# Side-chain chemistry at an antibody interface with NHE-RF2

A surface that mixes opposite charges, exposed backbone and a small hydrophobic patch asks a binder to supply several kinds of chemistry within a short distance. Such a site lies on this target, a chimera of human Na(+)/H(+) exchange regulatory cofactor NHE-RF2 and lysophosphatidic acid receptor 2. All structures and binding effects described here are computed, not measured.

Target sequence: MPRLCRLVRGEQGYGFHLHGEKGRRGQFIRRVEPGSPAEAAALRAGDRLVEVNGVNVEGETHHQVVQRIKAVEGQTRLLVVDQMDSTL

Starting antibody Fv: VH: QVQLQQSGSELVRPGASVKLSCKASGYTFTGFQIHWVKQRPGQGLEWIGTILTSTGKTYYDEKFKNKATLTVDTSSSTAFMQLSSLTSEDSAVYFCTRVNLGGPDYPPEEYWGQGTLVTVSA VL: QAVVTQESALTTSPGETVTLTCRSSTGAITEYSFVNWVQEKPDHFFTGLIGDTSNRIPGVPARFSGSLIGHKAALTITGAQTEDESVYFCALESGTHWVFGGGTKLTVL

Computed backbone of the complex, before any changes:
Amino acid sequence: MPRLCRLVRGEQGYGFHLHGEKGRRGQFIRRVEPGSPAEAAALRAGDRLVEVNGVNVEGETHHQVVQRIKAVEGQTRLLVVDQMDSTL
Amino acid sequence: QVQLQQSGSELVRPGASVKLSCKASGYTFTGFQIHWVKQRPGQGLEWIGTILTSTGKTYYDEKFKNKATLTVDTSSSTAFMQLSSLTSEDSAVYFCTRVNLGGPDYPPEEYWGQGTLVTVSA
Amino acid sequence: QAVVTQESALTTSPGETVTLTCRSSTGAITEYSFVNWVQEKPDHFFTGLIGDTSNRIPGVPARFSGSLIGHKAALTITGAQTEDESVYFCALESGTHWVFGGGTKLTVL
Repeated sequence: MPRLCRLVRGEQGYGFHLHGEKGRRGQFIRRVEPGSPAEAAALRAGDRLVEVNGVNVEGETHHQVVQRIKAVEGQTRLLVVDQMDSTL
Repeated sequence: QVQLQQSGSELVRPGASVKLSCKASGYTFTGFQIHWVKQRPGQGLEWIGTILTSTGKTYYDEKFKNKATLTVDTSSSTAFMQLSSLTSEDSAVYFCTRVNLGGPDYPPEEYWGQGTLVTVSA
Repeated sequence: QAVVTQESALTTSPGETVTLTCRSSTGAITEYSFVNWVQEKPDHFFTGLIGDTSNRIPGVPARFSGSLIGHKAALTITGAQTEDESVYFCALESGTHWVFGGGTKLTVL
């Protein structure tokens, strides 16, 4: 199910990391730092990023997604979906 | 200007306990984790454990979970590590460090204290 | 029970490019791994260099770079300088746990 995660940036940043996977479209949450705004907003490693700040990013590059995250100062809204089958 | 100021050297007897301190300044203490690291003479570094300063939640390497106890005092922006049942194997320099891996919105950061020498002597 | 292995010592000269490596006993270091590099100068003075495998910490000279080479993490110093003579540690993050390498002593002659 899609989840909307609202993150407010702390002094440490948001506390999540992104990556793209070979053969799969879009960006995924690679890591959520313990004790971070990302953790508090229930973002999880393996989540697939669908929207940033209301804009669909499933077809965008890593750099484009990063720019959208930085476009709103001090906060970001991430629409994510659970990756129910995280293939190893 | 981020600084981690550690307490002075300790000379202690086997079987005793010691409590080391790490006073943070130049940032919001509860916004970052504190890690503790051991360095014995002529050897590399060993991660002891991590404390989440906002909640007090701790994570330990298995080797240290019955040796070290990590705590924080947020009112003084100070992290502590208590070492119990000291033996000669506990003689080392102990560091606190603050590590942030970064992210799309924030660069990585890594700051180290100056170290505290603990000497366990009969 | 991972063991992280680094070269024990390397020698280079000013102006040369030198690469230090970091490998794990439990498998390849990949883009999913988290590797930090830290420099130890005399009297236990530690300075972070690289986080998350390749992200240079602000203020670190541009001659330091981090990367993956094959199944190892690498720290490259392009145009080494005499002040780069130090011990360099890598640290591999695994969940909430960290494992340090044994450190590489770099001599610049």

Numbering is sequential along each chain, and antibody residues are labelled heavy or light. Each design is built from and compared with the reference, the best design so far.

## 1. Heavy 33 and light 96

We begin with heavy Gln33 to Asn and light Thr96 to Tyr, which together are predicted to hurt binding severely. In the reference, heavy Gln33 hydrogen-bonds to the backbone of target Pro34, which light Thr96 grazes. Both changes alter the fit around one proline, but no reliable pose emerges to explain the loss.

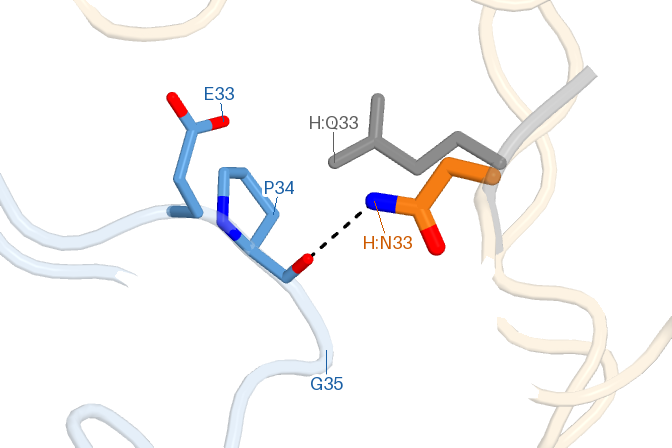
Heavy Gln33 to Asn beside target Glu33, Pro34 and Gly35, with the old side chain gray, the new one orange and target residues blue. Each close-up shows one of several predicted models, with close polar atoms joined by dashes; a bond that most other predictions lack is treated as absent in the text.

## 2. Heavy 52 and light 34

The variant with heavy Leu52 to Asn and light Phe34 to Thr shows reduced predicted binding. The leucine rests on target Pro34, and the phenylalanine against target His17, Arg30 and Arg31. The new pose is uncertain, but polar replacements plausibly sacrifice nonpolar contact at both sites.

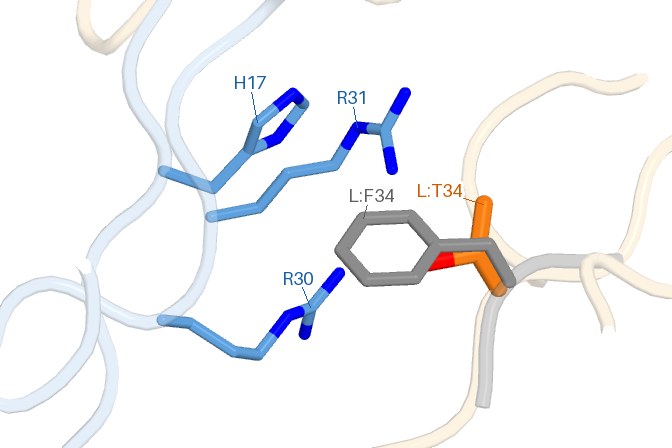
Light Phe34 to Thr, laid onto the reference pose, near target His17, Arg30 and Arg31.

## 3. Heavy 33 and heavy 105

With heavy Gln33 to Leu and heavy Asp105 to Gln, the modelled grip loosens sharply. Leucine cannot make the glutamine's side-chain hydrogen bond. The aspartate, in CDR-H3, forms a salt bridge with target Arg9, lies against Gly13 and Tyr14, and bonds to the Tyr14 backbone. Without a dependable pose, either loss remains a possible cause.

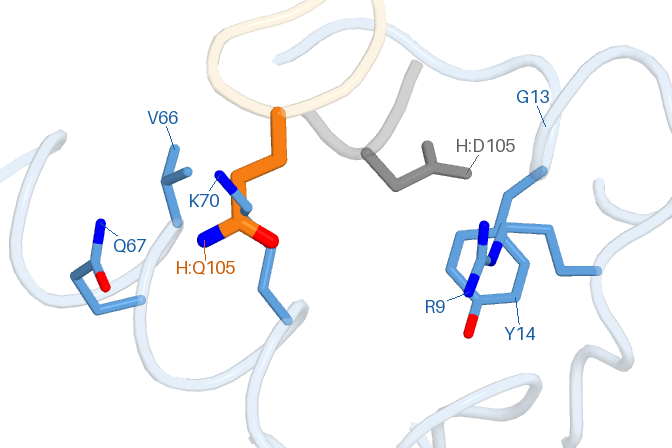
Heavy Asp105 to Gln, laid onto the reference pose, near target Arg9, Gly13 and Tyr14.

## 4. Heavy 105 and light 32

Consider heavy Asp105 to Leu with light Tyr32 to Arg. The pair is predicted to weaken binding greatly, and its pose is unresolved. Leucine offers no polar group to the target backbone, while arginine replaces a ring lying on target His19 and may bring positive charge too near target Arg30.

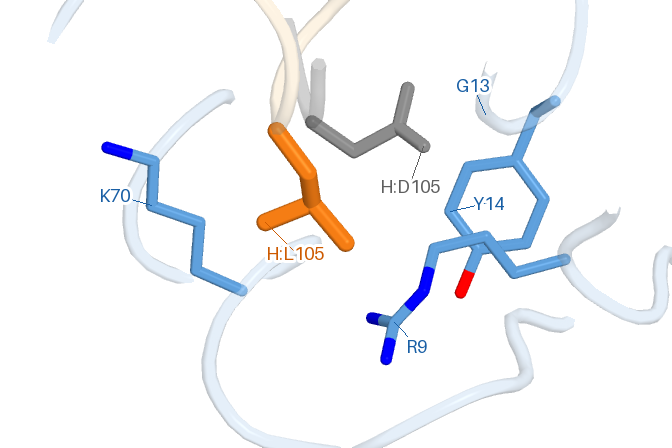
Heavy Asp105 to Leu near target Arg9, Gly13, Tyr14 and Lys70.

## 5. Heavy 31 and light 52

The design with heavy Gly31 to Leu and light Asp52 to Glu shows much poorer computed binding and no trustworthy pose. The glycine only brushes target Gln12, whereas the aspartate pairs with target Arg30. Since the charge is conserved, added bulk or altered reach may be responsible.

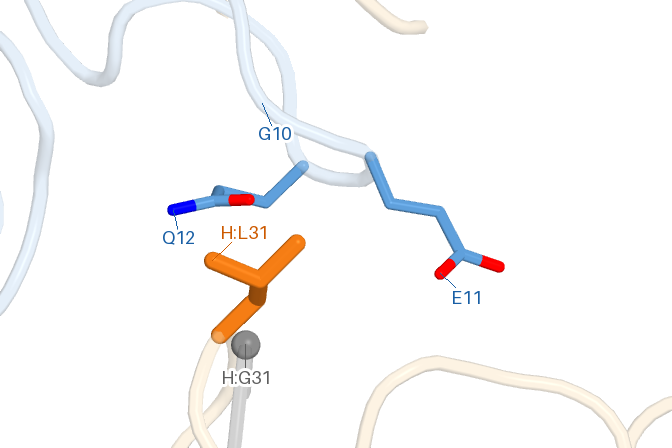
Heavy Gly31 to Leu, laid onto the reference pose, near target Gly10, Glu11 and Gln12.

## 6. Light 31 and light 93

The predicted hold slackens greatly with light Glu31 to Tyr and light Glu93 to Trp. Light Glu31 bonds through its backbone to target Arg30, and light Glu93 forms a salt bridge with target Arg31. Although the variant cannot be placed reliably, exchanging two acids for aromatics probably suits these arginines poorly.

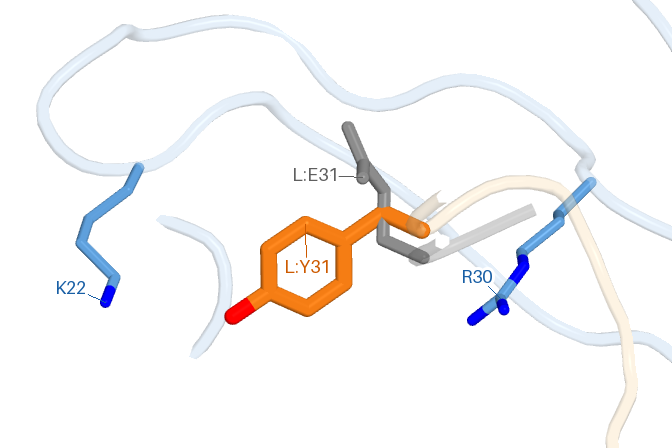
Light Glu31 to Tyr near target Lys22 and Arg30.

## 7. Heavy 27 and light 32

Next come heavy Tyr27 to Arg and light Tyr32 to Glu, which are expected to hurt binding. The heavy tyrosine scarcely meets target Glu11, while the light one leans on target His19. No firm pose results. Both charges have now fared poorly at light 32, suggesting that the ring matters, although neither is tested alone.

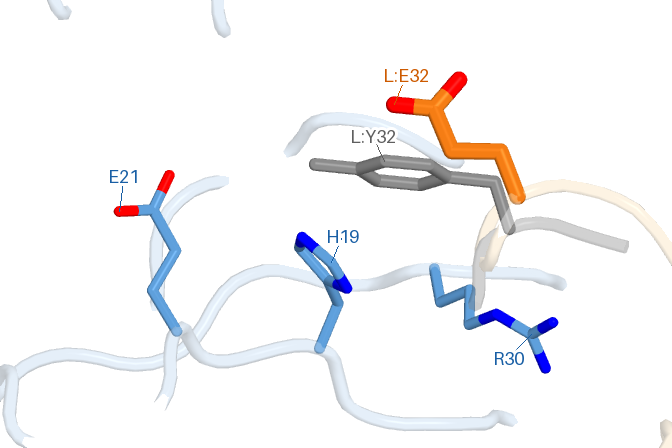
Light Tyr32 to Glu near target His19, Glu21 and Arg30.

## 8. Heavy 105 and light 31

Combining heavy Asp105 to Gln with light Glu31 to Tyr gives greatly reduced predicted binding, again without a settled pose. The changes remove acids from beside target Tyr14 and Arg30, respectively. Each has already appeared in another unfavorable pair, so their effects remain entangled.

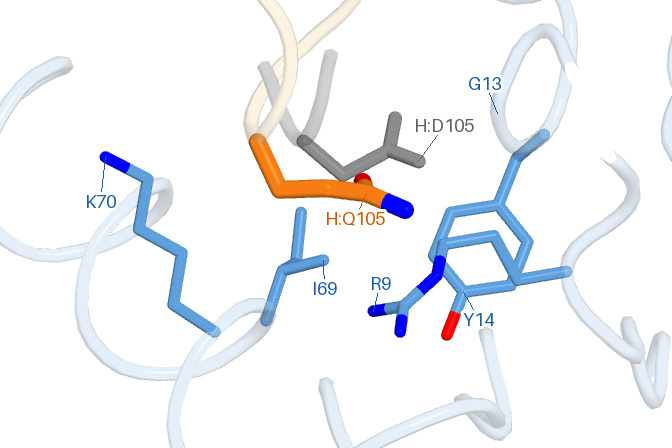
Heavy Asp105 to Gln near target Arg9, Gly13, Tyr14 and Lys70.

## 9. Heavy 106 and light 31

With heavy Tyr106 to Arg and light Glu31 to Asp, the modelled grip tightens. The tyrosine lies along target Glu11, Gln12 and Gly13. Arginine, a good hydrogen-bond donor, keeps the last two contacts and bonds to the Glu11 backbone. The shorter light-chain acid retains its backbone bond to target Arg30 and adds contact with His19.

Heavy Asp105 loses its salt bridge to target Arg9, so that pairing appears dispensable. Both changes enter the reference.

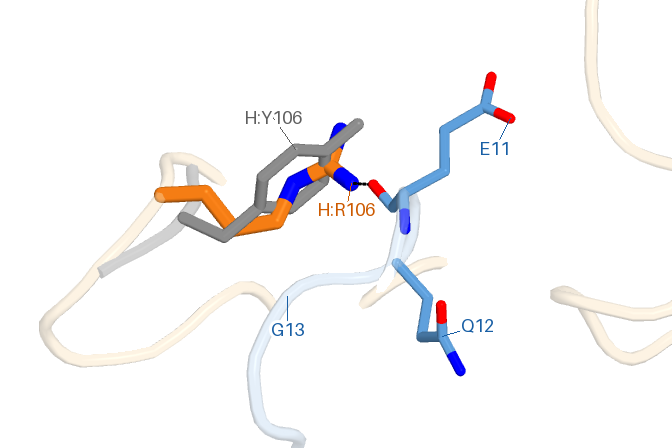
Heavy Tyr106 to Arg beside target Glu11, Gln12 and Gly13.

## 10. Heavy 52 and light 96

We turn to heavy Leu52 to Val and light Thr96 to Tyr, which are predicted to help binding. Valine preserves the nonpolar contact with target Pro34. Where threonine has no steady contact, tyrosine reaches target Arg31 and Pro34 and hydrogen-bonds to the Val32 backbone.

Nearby, heavy Tyr59 meets Pro34, and heavy Gln33 gains a bond to target Glu33 as heavy Leu101 loses contact with it. Both changes are carried forward.

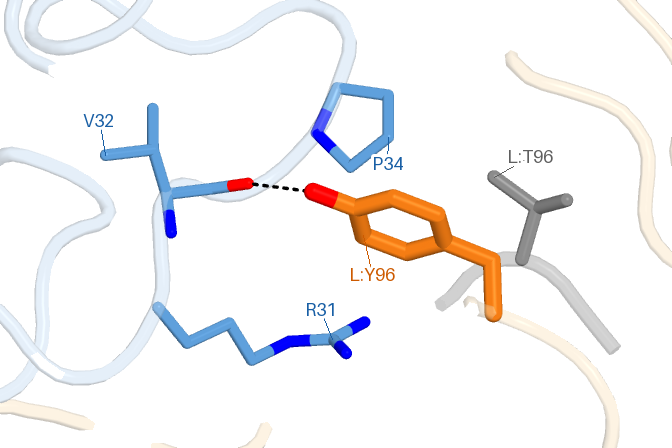
Light Thr96 to Tyr beside target Arg31, Val32 and Pro34.

## 11. Heavy 33 and heavy 57

The variant with heavy Gln33 to Asn and heavy Lys57 to Arg shows improved computed binding and becomes the reference. Asparagine keeps the bonds to target Glu33 and the Pro34 backbone. Unlike the unengaged lysine, arginine forms a salt bridge with target Glu39, and heavy Leu101 gains a backbone bond to target His17.

Both changes from design 1 are now present, so their effect apparently depends on the surrounding sequence.

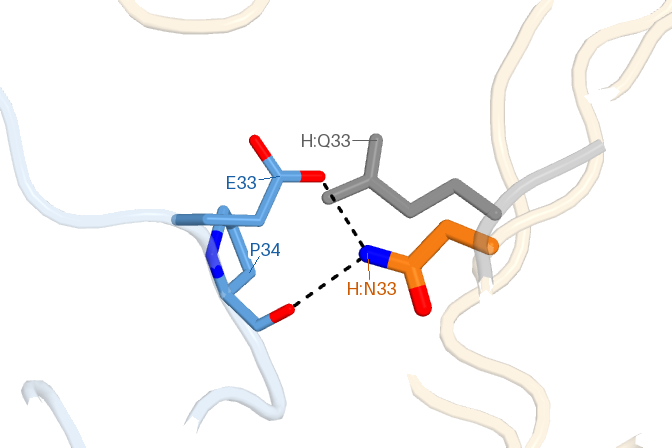
Heavy Gln33 to Asn beside target Glu33 and Pro34.

## 12. Heavy 106 and light 97

With heavy Arg106 to Tyr and light His97 to Tyr, the predicted hold weakens markedly. The restored tyrosine keeps the bond to the target Glu11 backbone and contact with Gln12, but misses Gly13. Neither residue at light 97 steadily touches the target, and backbone bonds to Gln12 and Arg30 appear elsewhere. These contacts do not explain so large a decline.

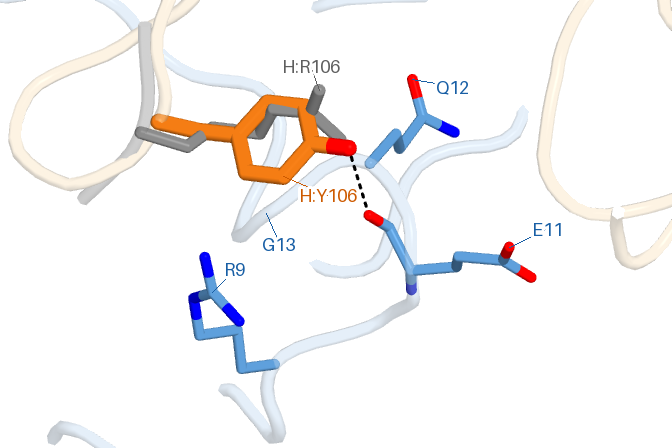
Heavy Arg106 to Tyr near target Arg9, Glu11, Gln12 and Gly13.

## 13. Heavy 27 and heavy 102

Consider heavy Tyr27 to Lys with heavy Gly102 to Gln. They are predicted to hurt binding badly and leave the pose undetermined. The tyrosine is peripheral, but the glycine's backbone bonds to target His17. A side chain here may crowd the target strand or distort CDR-H3.

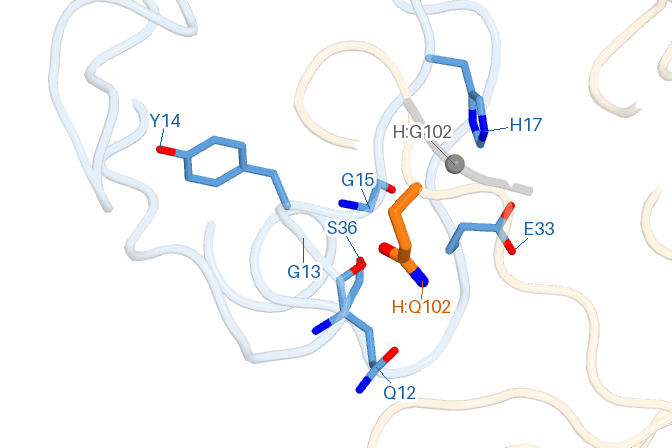
Heavy Gly102 to Gln near target Tyr14, Gly15, His17 and Glu33.

## 14. Heavy 101 and light 31

The design with heavy Leu101 to Phe and light Asp31 to Arg shows far weaker modelled binding. Phenylalanine still meets target Arg31 but loses the backbone bond to His17. Arginine keeps the backbone bond to target Arg30 and adds a bond to the Gly20 backbone, while light Glu93 loses some contact with Arg31. Despite further backbone bonds elsewhere, the bulkier ring or the reversed charge seems costly.

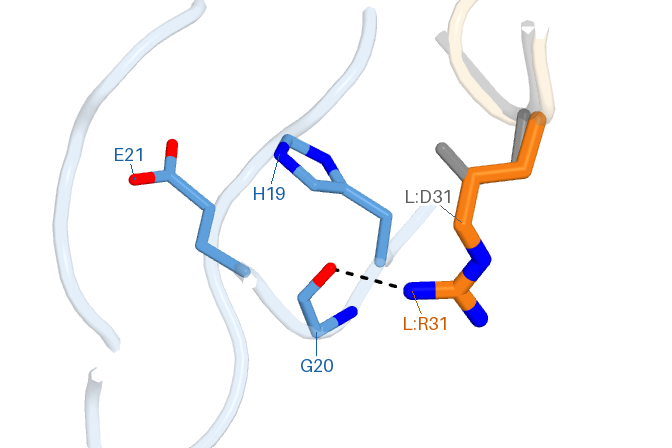
Light Asp31 to Arg near target His19, Gly20 and Glu21.

## 15. Heavy 54 and light 96

With heavy Ser54 to Asn and light Tyr96 to Asn, the predicted grip neither tightens nor loosens appreciably. Heavy Asn54 turns a glancing contact with target Gly35 into a hydrogen bond to its backbone. Light Asn96 retains target Pro34 but gives up Arg31 and Val32. Gain and loss may cancel, and the reference stands.

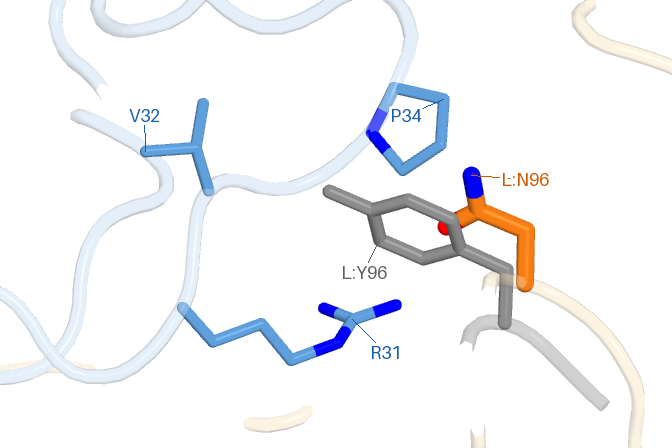
Light Tyr96 to Asn near target Arg31, Val32 and Pro34.

## 16. Heavy 57 and heavy 104

Here the changes are heavy Arg57 to Thr and heavy Pro104 to Asn, and they are expected to hurt binding. Threonine loses the salt bridge to target Glu39. Proline nestles against target Phe16, Val66 and Ile69, whereas asparagine touches Leu18 and Val66, probably a poor setting for a polar amide. Either change could account for the decline.

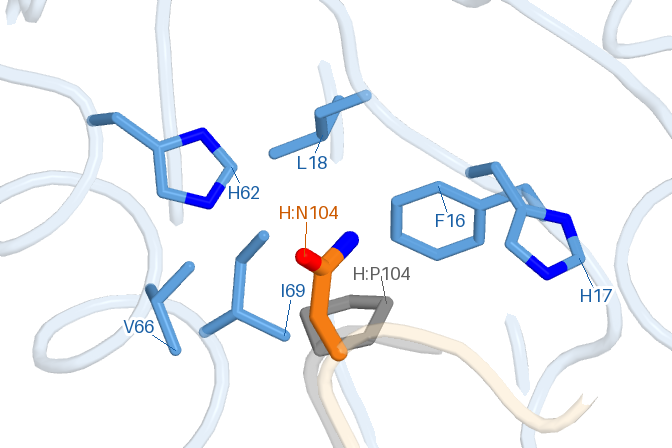
Heavy Pro104 to Asn near target Phe16, Leu18, Val66 and Ile69.

## What the target asks of a binder

Design 11 is the best overall, with a confidently modelled interface and much stronger predicted binding than the start. It carries heavy Asn33, Val52, Arg57 and Arg106, with light Asp31 and Tyr96.

Final sequences: VH: QVQLQQSGSELVRPGASVKLSCKASGYTFTGFNIHWVKQRPGQGLEWIGTIVTSTGRTYYDEKFKNKATLTVDTSSSTAFMQLSSLTSEDSAVYFCTRVNLGGPDRPPEEYWGQGTLVTVSA VL: QAVVTQESALTTSPGETVTLTCRSSTGAITDYSFVNWVQEKPDHFFTGLIGDTSNRIPGVPARFSGSLIGHKAALTITGAQTEDESVYFCALESGYHWVFGGGTKLTVL

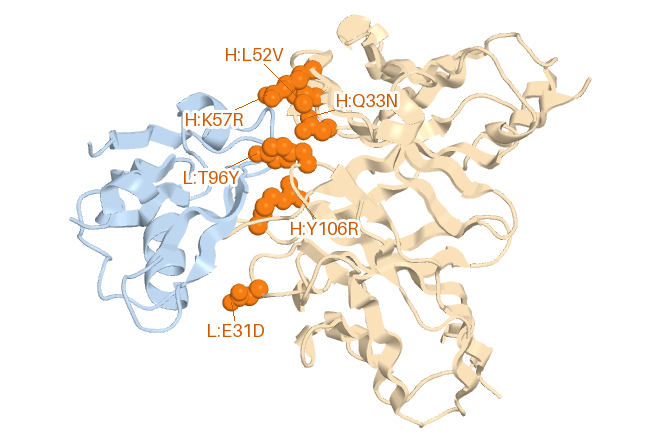
The final complex, with the target pale blue, the binder pale orange and side chains that differ from the start as orange spheres.

Because changes come in pairs, individual preferences are inferences. In CDR-H3, the predictions favor heavy Leu101 and Gly102 bonding to target His17, heavy Pro104 on the hydrophobic patch, and heavy Asp105 and Arg106 bonding to the backbone of the loop from Glu11 to Tyr14.

Around target Arg30 and Arg31, they favor acids at light 31, 52 and 93, flanked by aromatics at light 32 and 34. Target Pro34 suits a small aliphatic residue at heavy 52 and an amide at heavy 33, with tyrosine a useful but perhaps replaceable option at light 96. Target Glu39 suits arginine at heavy 57.

The predictions argue against removing those acids or aromatics, enlarging heavy 101 or 102, and placing polar side chains against the target's nonpolar surfaces.